# Side-chain changes in a minibinder against phosphoribosylaminoimidazole synthetase

The target was phosphoribosylaminoimidazole synthetase from Bacillota.

Target sequence: MRVKCIAINGQGLNKFTLNNLGDAVKSEYPLKKNVVYTIYGQHIYKNVLSYLIIGTYESLPSWYPAELFEVVDYQVYLEWYYSYEPSSVISALWGYKEMVLTENHHDDLIERTDEAIEVFLKRKKEIDEFIEYT

Starting binder: QFKTPEERQAIVAQVQALGKRLVEAAKAVDKEKAGALHDQIMAVNKPLIEDFYKQKEAEAKAEKGQ

The two are predicted to dock like this:
């Protein structure tokens, strides 16, 4: 799936998202408006949908509220996995195998461990090549 | 694996349509519907994924033959 950035100001998010994300909301996200980004995962965290994206000024991915974007390509790239855990603060998670099925990978990627970065970069390369194939 | 480009494009179009419905369910936080749509997408997308990996394997063999 690919998305176009339509906003970079966190103050413009709806009140539900602002309330649920709280201090995680940024006044300015490291994105460019009208740029198309590839998503490498999705999650629902505190009932807010977010996308895993490498922003314009980043070399590694971060989680961004889906409200910042418009979907421009609905394709699902390669084998994605899905978990649904209604009692968890991360109540839904989609992505490549290790994102969903490897217990610590989601959090380890946020923490930038060497192992999580290596796994992410391998899956990123496969996804990017599949996008060109389609 | 595909006989014609139209056969491949029919799968792509079907995945795009299901993907749009998945995006709508996810935005609505309808996690059960999103899960059901995810399962449908993976079943439809399977031949496309298999063809991709077959082409990647063929490209790797051609590079080794150089």
């Amino acid at each position: 799936m690919r998305v176009k950035c339509i906003a970079i100001n966190g103050q413009g998010l709806n009140k539900f998202t602002l309330n649920n994300l709280g201090d995680a909301v940024k006044s300015e996200y490291p994105l460019k408006k009208n740029v198309v980004y590839t998503i490498y995962g999705q999650h629902i965290y505190k009932n807010v949908l977010s996308y895993l994206i490498i922003g314009t000024y980043e070399s590694l991915p971060s989680w961004y509220p889906a409200e910042l974007f418009e979907v421009v390509d609905y394709q699902v790239y390669l084998e994605w996995y899905y978990s649904y855990e209604p009692s968890s603060v991360i109540s839904a998670l989609w992505g490549y195998k290790e994102m969903v099925l490897t217990e610590n990978h989601h959090d380890d990627l946020i923490e930038r461990t060497d192992e999580a970065i290596e796994v992410f970069l391998k899956r990123k390369k496969e996804i990017d090549e599949f996008i060109e194939y389609t | 694996q595909f006989k014609t480009p139209e056969e491949r494009q029919a799968i792509v179009a079907q995945v795009q349509a299901l993907g749009k419905r998945l995006v709508e369910a996810a935005k609505a936080v309808d996690k059960e519907k999103a899960g059901a749509l995810h399962d449908q997408i993976m079943a439809v997308n399977k031949p496309l994924i298999e063809d991709f990996y077959k082409q990647k394997e063929a490209e790797a063999k051609a590079e080794k033959g150089q």

All structures and binding outcomes here were predicted computationally, and none was measured in an experiment.

## Helix 2 and its neighbours on helix 1

The I49->L change was predicted to be neutral for binding, so the starting binder remained the template, meaning the best design so far. On binder helix 2, I49 lay against target L78, E79 and F130. Leucine kept L78 and E79 but lost F130. Nearby, binder L48 gained a backbone hydrogen bond to target Y133, while binder F52 lost target L78. Moving the branch point of this hydrophobic side chain apparently amounted to an even trade.

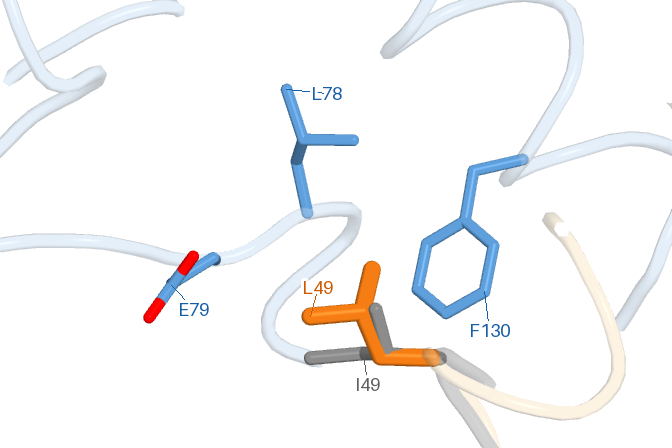
I49->L, with the old side chain in gray, the new one in orange and target L78, E79 and F130 in blue. The close-ups each come from a single predicted structure, whose polar contacts are dashed; only those that persist from model to model count as bonds in the text.

Modelling suggested that R8->E + E32->D hindered recognition of the target, and the pair was dropped. Binder R8 had rested against target Y133 and hydrogen-bonded to its backbone. Glutamate, shorter and unable to donate that bond, only grazed target Y133 and T134. Shortening binder E32 to aspartate also removed its contact with target Y84. Either loss could have been responsible.

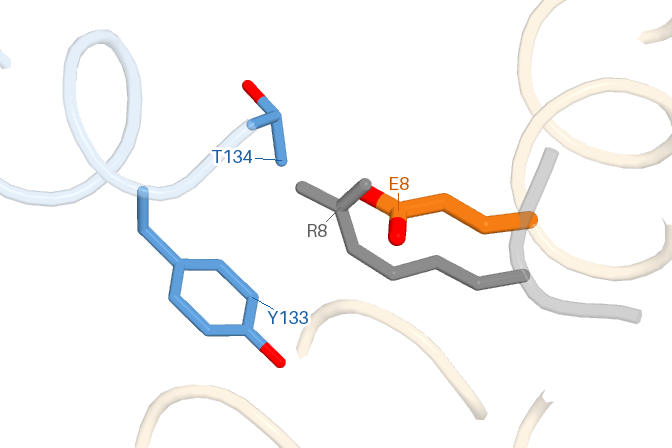
R8->E beside target Y133 and T134.

For H38->F + I49->R, the computed call was no difference, and the template stayed. Binder H38 sat among target W80, Y81, Y82 and W94 and hydrogen-bonded to the W80 backbone. Phenylalanine gave up the bond but kept all those aromatic neighbours, which may have been enough. Arginine at binder position 49 still reached target L78 and E79, though not F130.

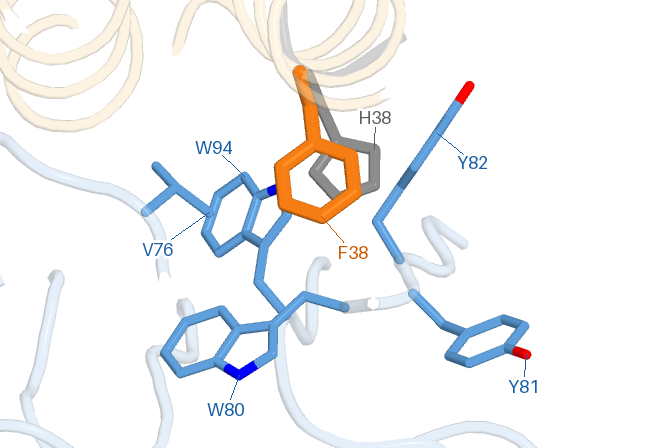
H38->F among target V76, W80, Y81, Y82 and W94.

After K31->P, predicted affinity was maintained relative to the template, which kept its lysine. At the start of helix 2, binder K31 touched target I44, Y84, S91 and A92 and hydrogen-bonded to N47 and S91. Proline retained only the Y84 contact and a backbone hydrogen bond to target Y82. The lysine's polar contacts may have been worth little, or proline's good fit at the start of a helix may have compensated.

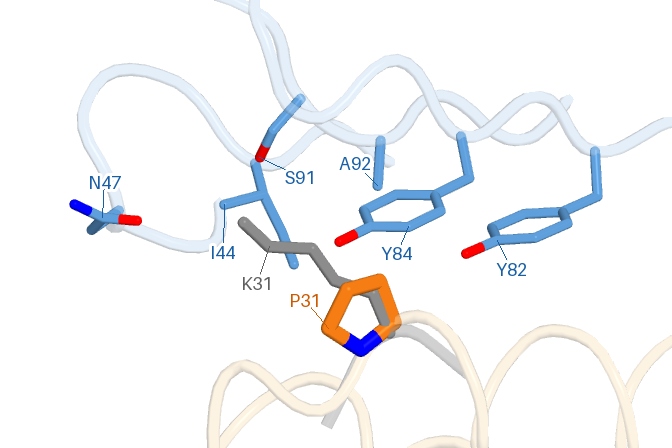
K31->P with target I44, N47, Y82, Y84, S91 and A92.

L48->F was flagged by the prediction as a possible affinity loss and was not kept. Both side chains lay against target F130 and Y133, but contacts shifted elsewhere. Binder R8, Q16 and V29 lost their packing with target Y133, Q75 and I44, respectively, although binder K27 and N45 made new contacts. The larger ring may have nudged the binder out of its preferred seating.

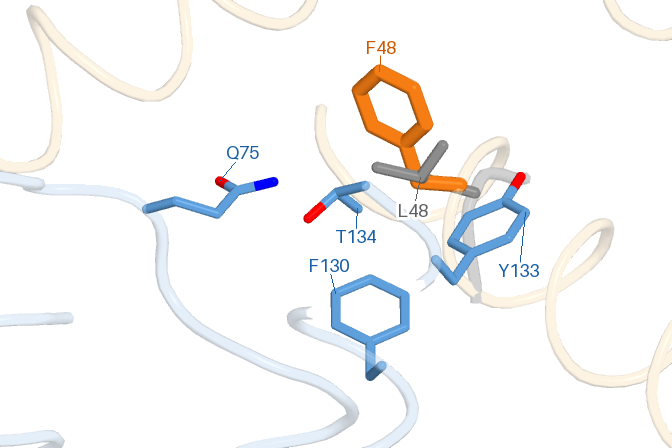
L48->F near target Q75, F130, Y133 and T134.

The Q16->M + H38->Q mutant seemed to do nothing for predicted binding and was set aside. Methionine lost binder Q16's hydrogen bonds to target D73 and the Y74 backbone, keeping only contact with Q75. Glutamine at binder position 38 preserved the bond to the target W80 backbone, but its packing shrank to Y82 and W94. The contacts did not explain why these losses were tolerated.

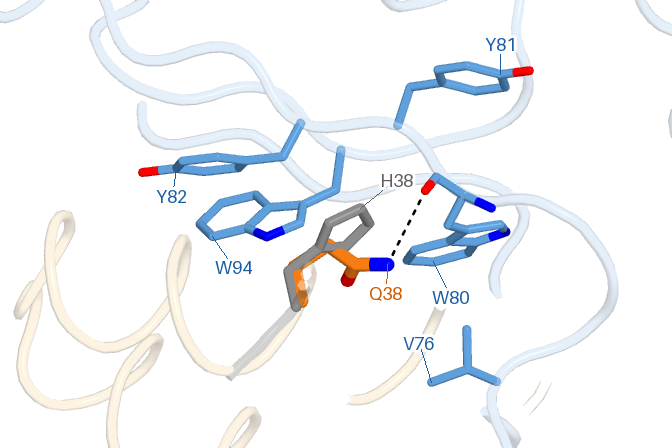
H38->Q among target V76, W80, Y81, Y82 and W94.

The I49->W change was neutral for modelled binding, leaving the template as it was. Tryptophan covered the same target residues as isoleucine, L78, E79 and F130, and binder Y53 gained a hydrogen bond to target E126. There was evidently room for a much larger side chain here, but no reward for the added bulk.

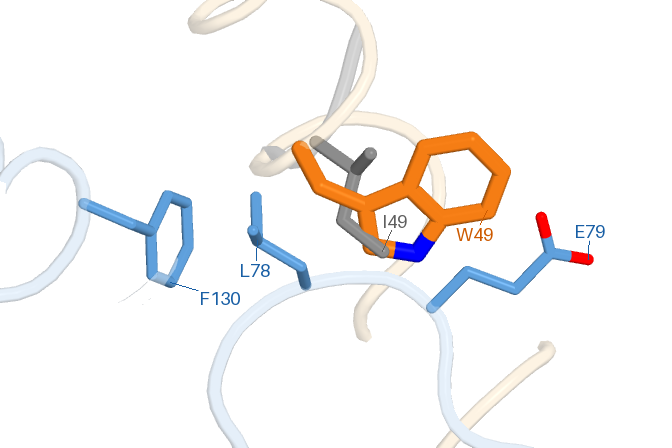
I49->W against target L78, E79 and F130.

## Around target Y133

The model suggested that K3->L enhanced recognition of the target, and this mutant became the template. In the binder's N-terminal loop, K3 had made no lasting target contact, and leucine only brushed target Y133. Elsewhere, binder V12 now met target T134, and binder L48 formed a backbone hydrogen bond to Y133. Replacing a charge with a hydrophobic group may have helped the target's C-terminal end settle against the binder.

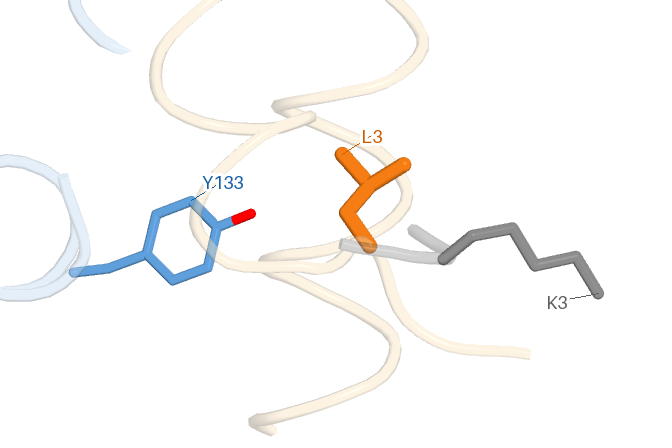
K3->L near target Y133, with the old binder laid onto the new pose.

On L3->Y, the predicted call was no difference, so L3 was carried forward. Tyrosine, like leucine, made only glancing contact with target Y133. Since an aromatic ring did as well as an aliphatic chain, the earlier gain plausibly reflected the loss of lysine or a general increase in hydrophobicity more than an exact fit.

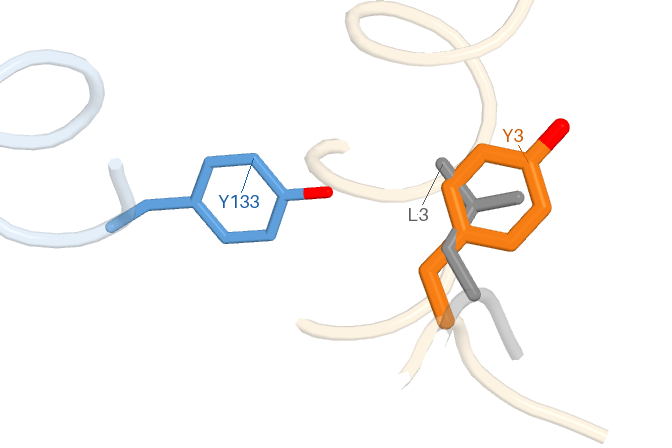
L3->Y near target Y133.

Following Q55->R, computed affinity held at the template's level, and the change was not adopted. Binder Q55, toward the far end of helix 2, leaned on target Y133, and arginine did the same. A guanidinium group can interact favorably with an aromatic ring, but here it brought no new contact.

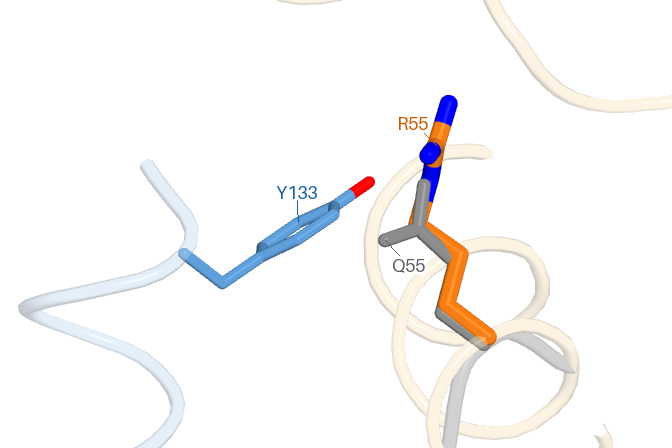
Q55->R beside target Y133.

## Along the target's aromatic residues

K31->P, now made on the template carrying L3, was flagged as a possible no-op for predicted affinity and again left out. Proline removed the hydrogen bonds to target N47 and S91 and the packing against I44 and S91. The backbone bond to target Y82 and the contact with Y84 survived, reinforcing the impression that this position did not depend on lysine's charged tip.

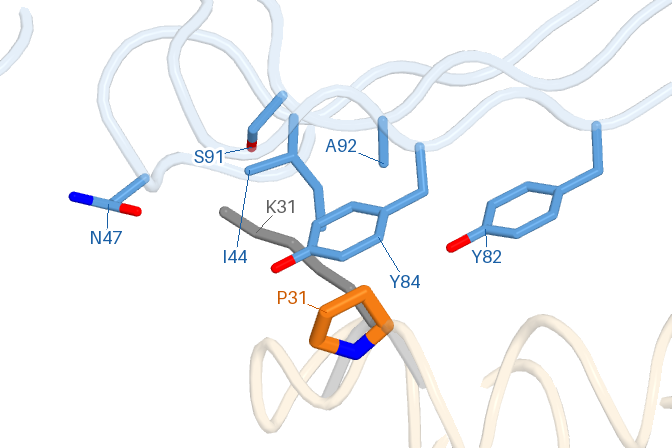
K31->P beside target I44, N47, Y82, Y84, S91 and A92.

The V12->Q + H38->F mutant seemed to hurt predicted binding and was discarded. Glutamine still touched target T134, as binder V12 had. F38 stayed among the target's aromatic residues but lacked the bond to the W80 backbone. Binder Q16, K31 and A34 also lost packing with target Q75, S91 and W94, respectively. Because H38->F had been tolerated in another pair, suspicion fell on the longer, polar residue at position 12, but neither change was tested alone.

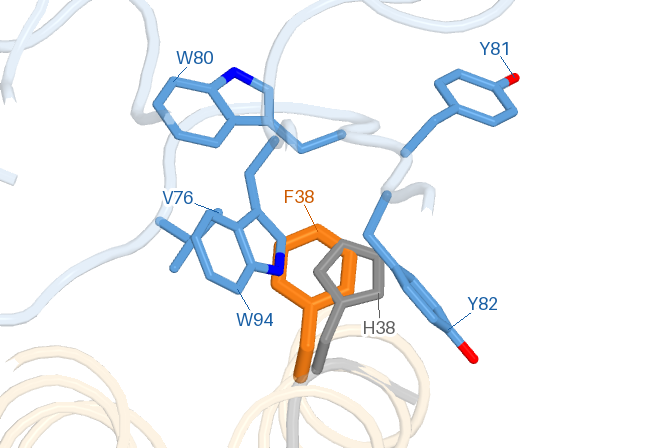
H38->F with target V76, W80, Y81, Y82 and W94.

The F52->Y change was computed to be neutral for binding, and F52 stayed. Either ring at this binder position lay against target L78, E129, F130 and Y133, and the added hydroxyl found no hydrogen-bond partner on the target. The binder V12 and L48 contacts that had arrived with K3->L disappeared without an evident penalty, a reason not to treat them as the whole explanation for that gain.

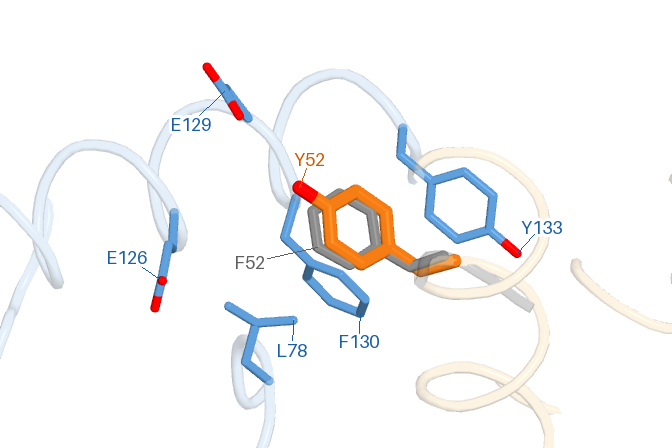
F52->Y among target L78, E126, E129, F130 and Y133.

Modelling suggested that K20->Y did not affect recognition of the target, so the template was unchanged. On binder helix 1, K20 rested against target Y74, and tyrosine simply took over that contact. The lysine's methylene groups probably already supplied what packing this spot could use.

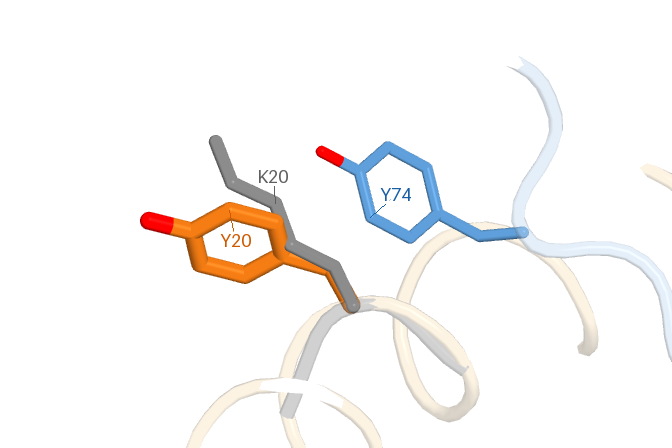
K20->Y beside target Y74.

For G35->Y + N45->S, the modelled call was no difference, and neither change was kept. Binder G35 had scarcely reached target Y82, whereas tyrosine made proper contact with it. Serine lost binder N45's hydrogen bond to the target V76 backbone, presumably for lack of reach, and binder H38 lost target W94. Gains and losses may have cancelled, or each may have mattered little.

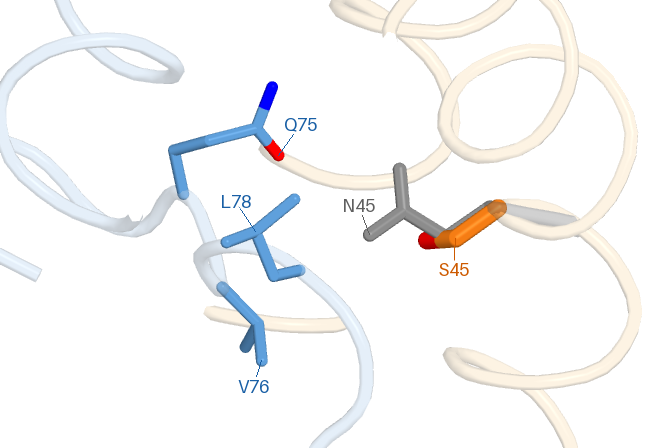
N45->S near target Q75, V76 and L78.

## The target surface from V76 to P86

With I49->R on its own, predicted affinity matched that of the template, which kept I49. Arginine retained target L78 and E79 and lost F130, forming no salt bridge with E79 despite the opposite charge. Binder N45 moved its hydrogen bond from the backbone of target V76 to that of L78, and binder M42 lost V76. As with leucine, touching F130 from this position appeared optional.

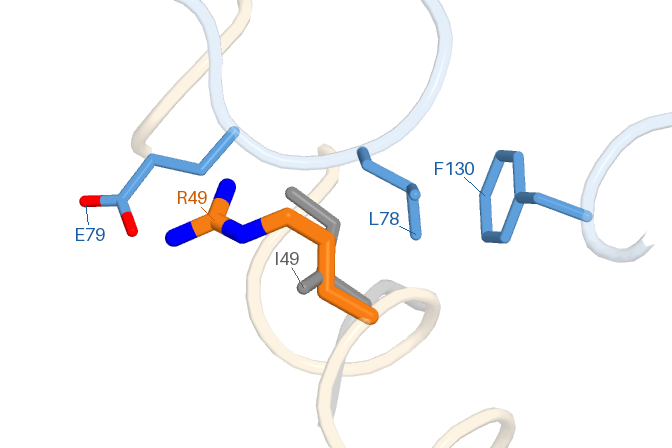
I49->R with target L78, E79 and F130.

E32->P was flagged as possibly making no difference to computed affinity and was not carried forward. In this template binder E32 only skimmed target Y84, while proline sat against the ring. Proline is generally well accommodated in the first turn of a helix, which may explain the tolerance, but the closer contact brought no evident benefit.

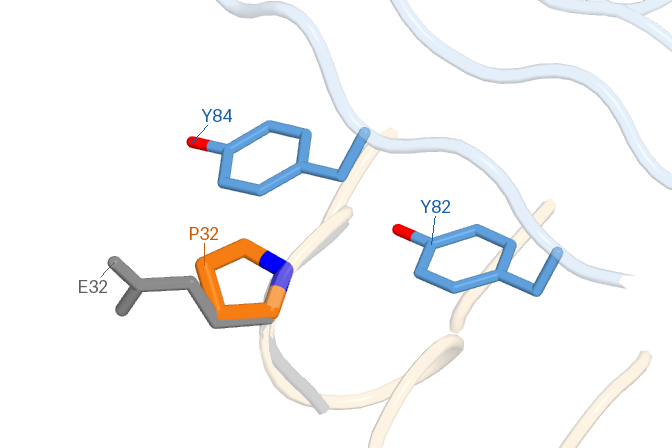
E32->P beside target Y82 and Y84.

The K31->L change seemed to help predicted binding, and it joined L3 in the template. Leucine gave up the lysine's contacts with target I44, N47 and S91, kept Y84 and the backbone bond to Y82, and reached P86. Target W94 also exchanged binder A34 for A26 as a partner, and binder V23 lost target V71. A nonpolar side chain plausibly suited the rings of Y84 and P86. Proline was nonpolar too but had not reached P86, which could explain why it only matched lysine.

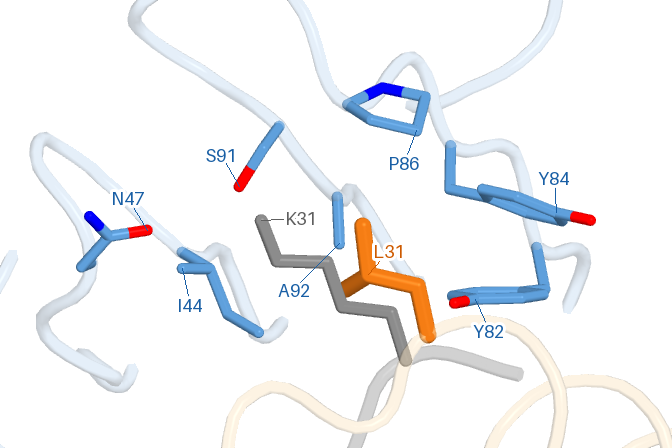
K31->L with target I44, N47, Y82, Y84, P86, S91 and A92.

## Helix positions outside the contact surface

The A17->P + A60->E mutant was predicted to help binding and became the template. Neither binder position made sustained contact with the target, before or after. Elsewhere, binder L22 gained contact with target W94, and binder V29 lost target I44. Proline might have bent helix 1, and glutamate might have altered the charge interactions along helix 2, but the contacts did not account for the gain, and neither change could be credited alone.

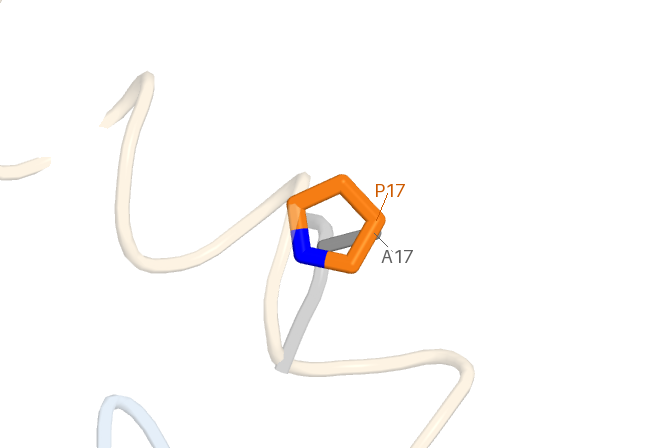
A17->P, with no target residue close enough to be drawn.

## The whole interface

The best design carried K3->L + A17->P + K31->L + A60->E. It was predicted to bind far better than the starting binder, and its interface was modelled with confidence.

Final binder: QFLTPEERQAIVAQVQPLGKRLVEAAKAVDLEKAGALHDQIMAVNKPLIEDFYKQKEAEEKAEKGQ

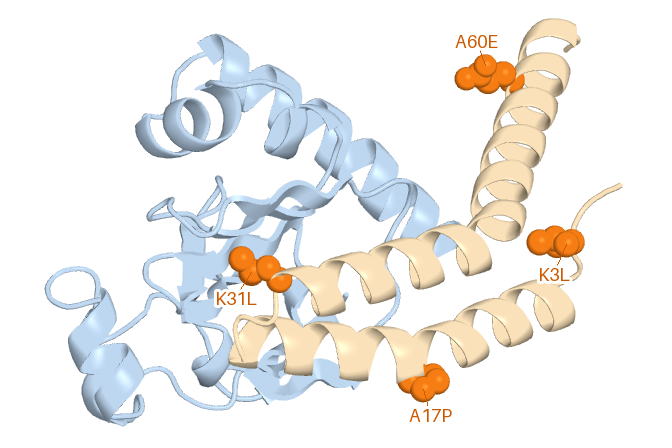
The final complex, with the target in pale blue, the binder in pale orange and the side chains that differ from the start as orange spheres.

The predictions favored a largely hydrophobic binder face, supported by hydrogen bonds to the target backbone. At one end, binder L48 and an aromatic residue at 52 covered target F130 and Y133, while binder R8 and D51 hydrogen-bonded to Y133 and binder K56 formed a salt bridge with target E129. In the middle, binder Q16, I41, M42 and N45 followed the target stretch from D73 to W80, and binder H38 met the aromatic cluster. At the other end, binder L22 and A26 lay against target W94, and binder L31 against target Y84, P86 and S91. Several of these positions were never varied, so their roles rested on the modelled contacts alone.

The clearest predicted preferences were leucine over lysine at binder position 31, and leucine or tyrosine at position 3. P17 and E60 were favored only as a pair. Position 49 accepted aliphatic, aromatic and positively charged side chains, and larger residues at 20 and 55 added nothing. The predictions argued for avoiding phenylalanine at 48 and the combinations R8->E + E32->D and V12->Q + H38->F.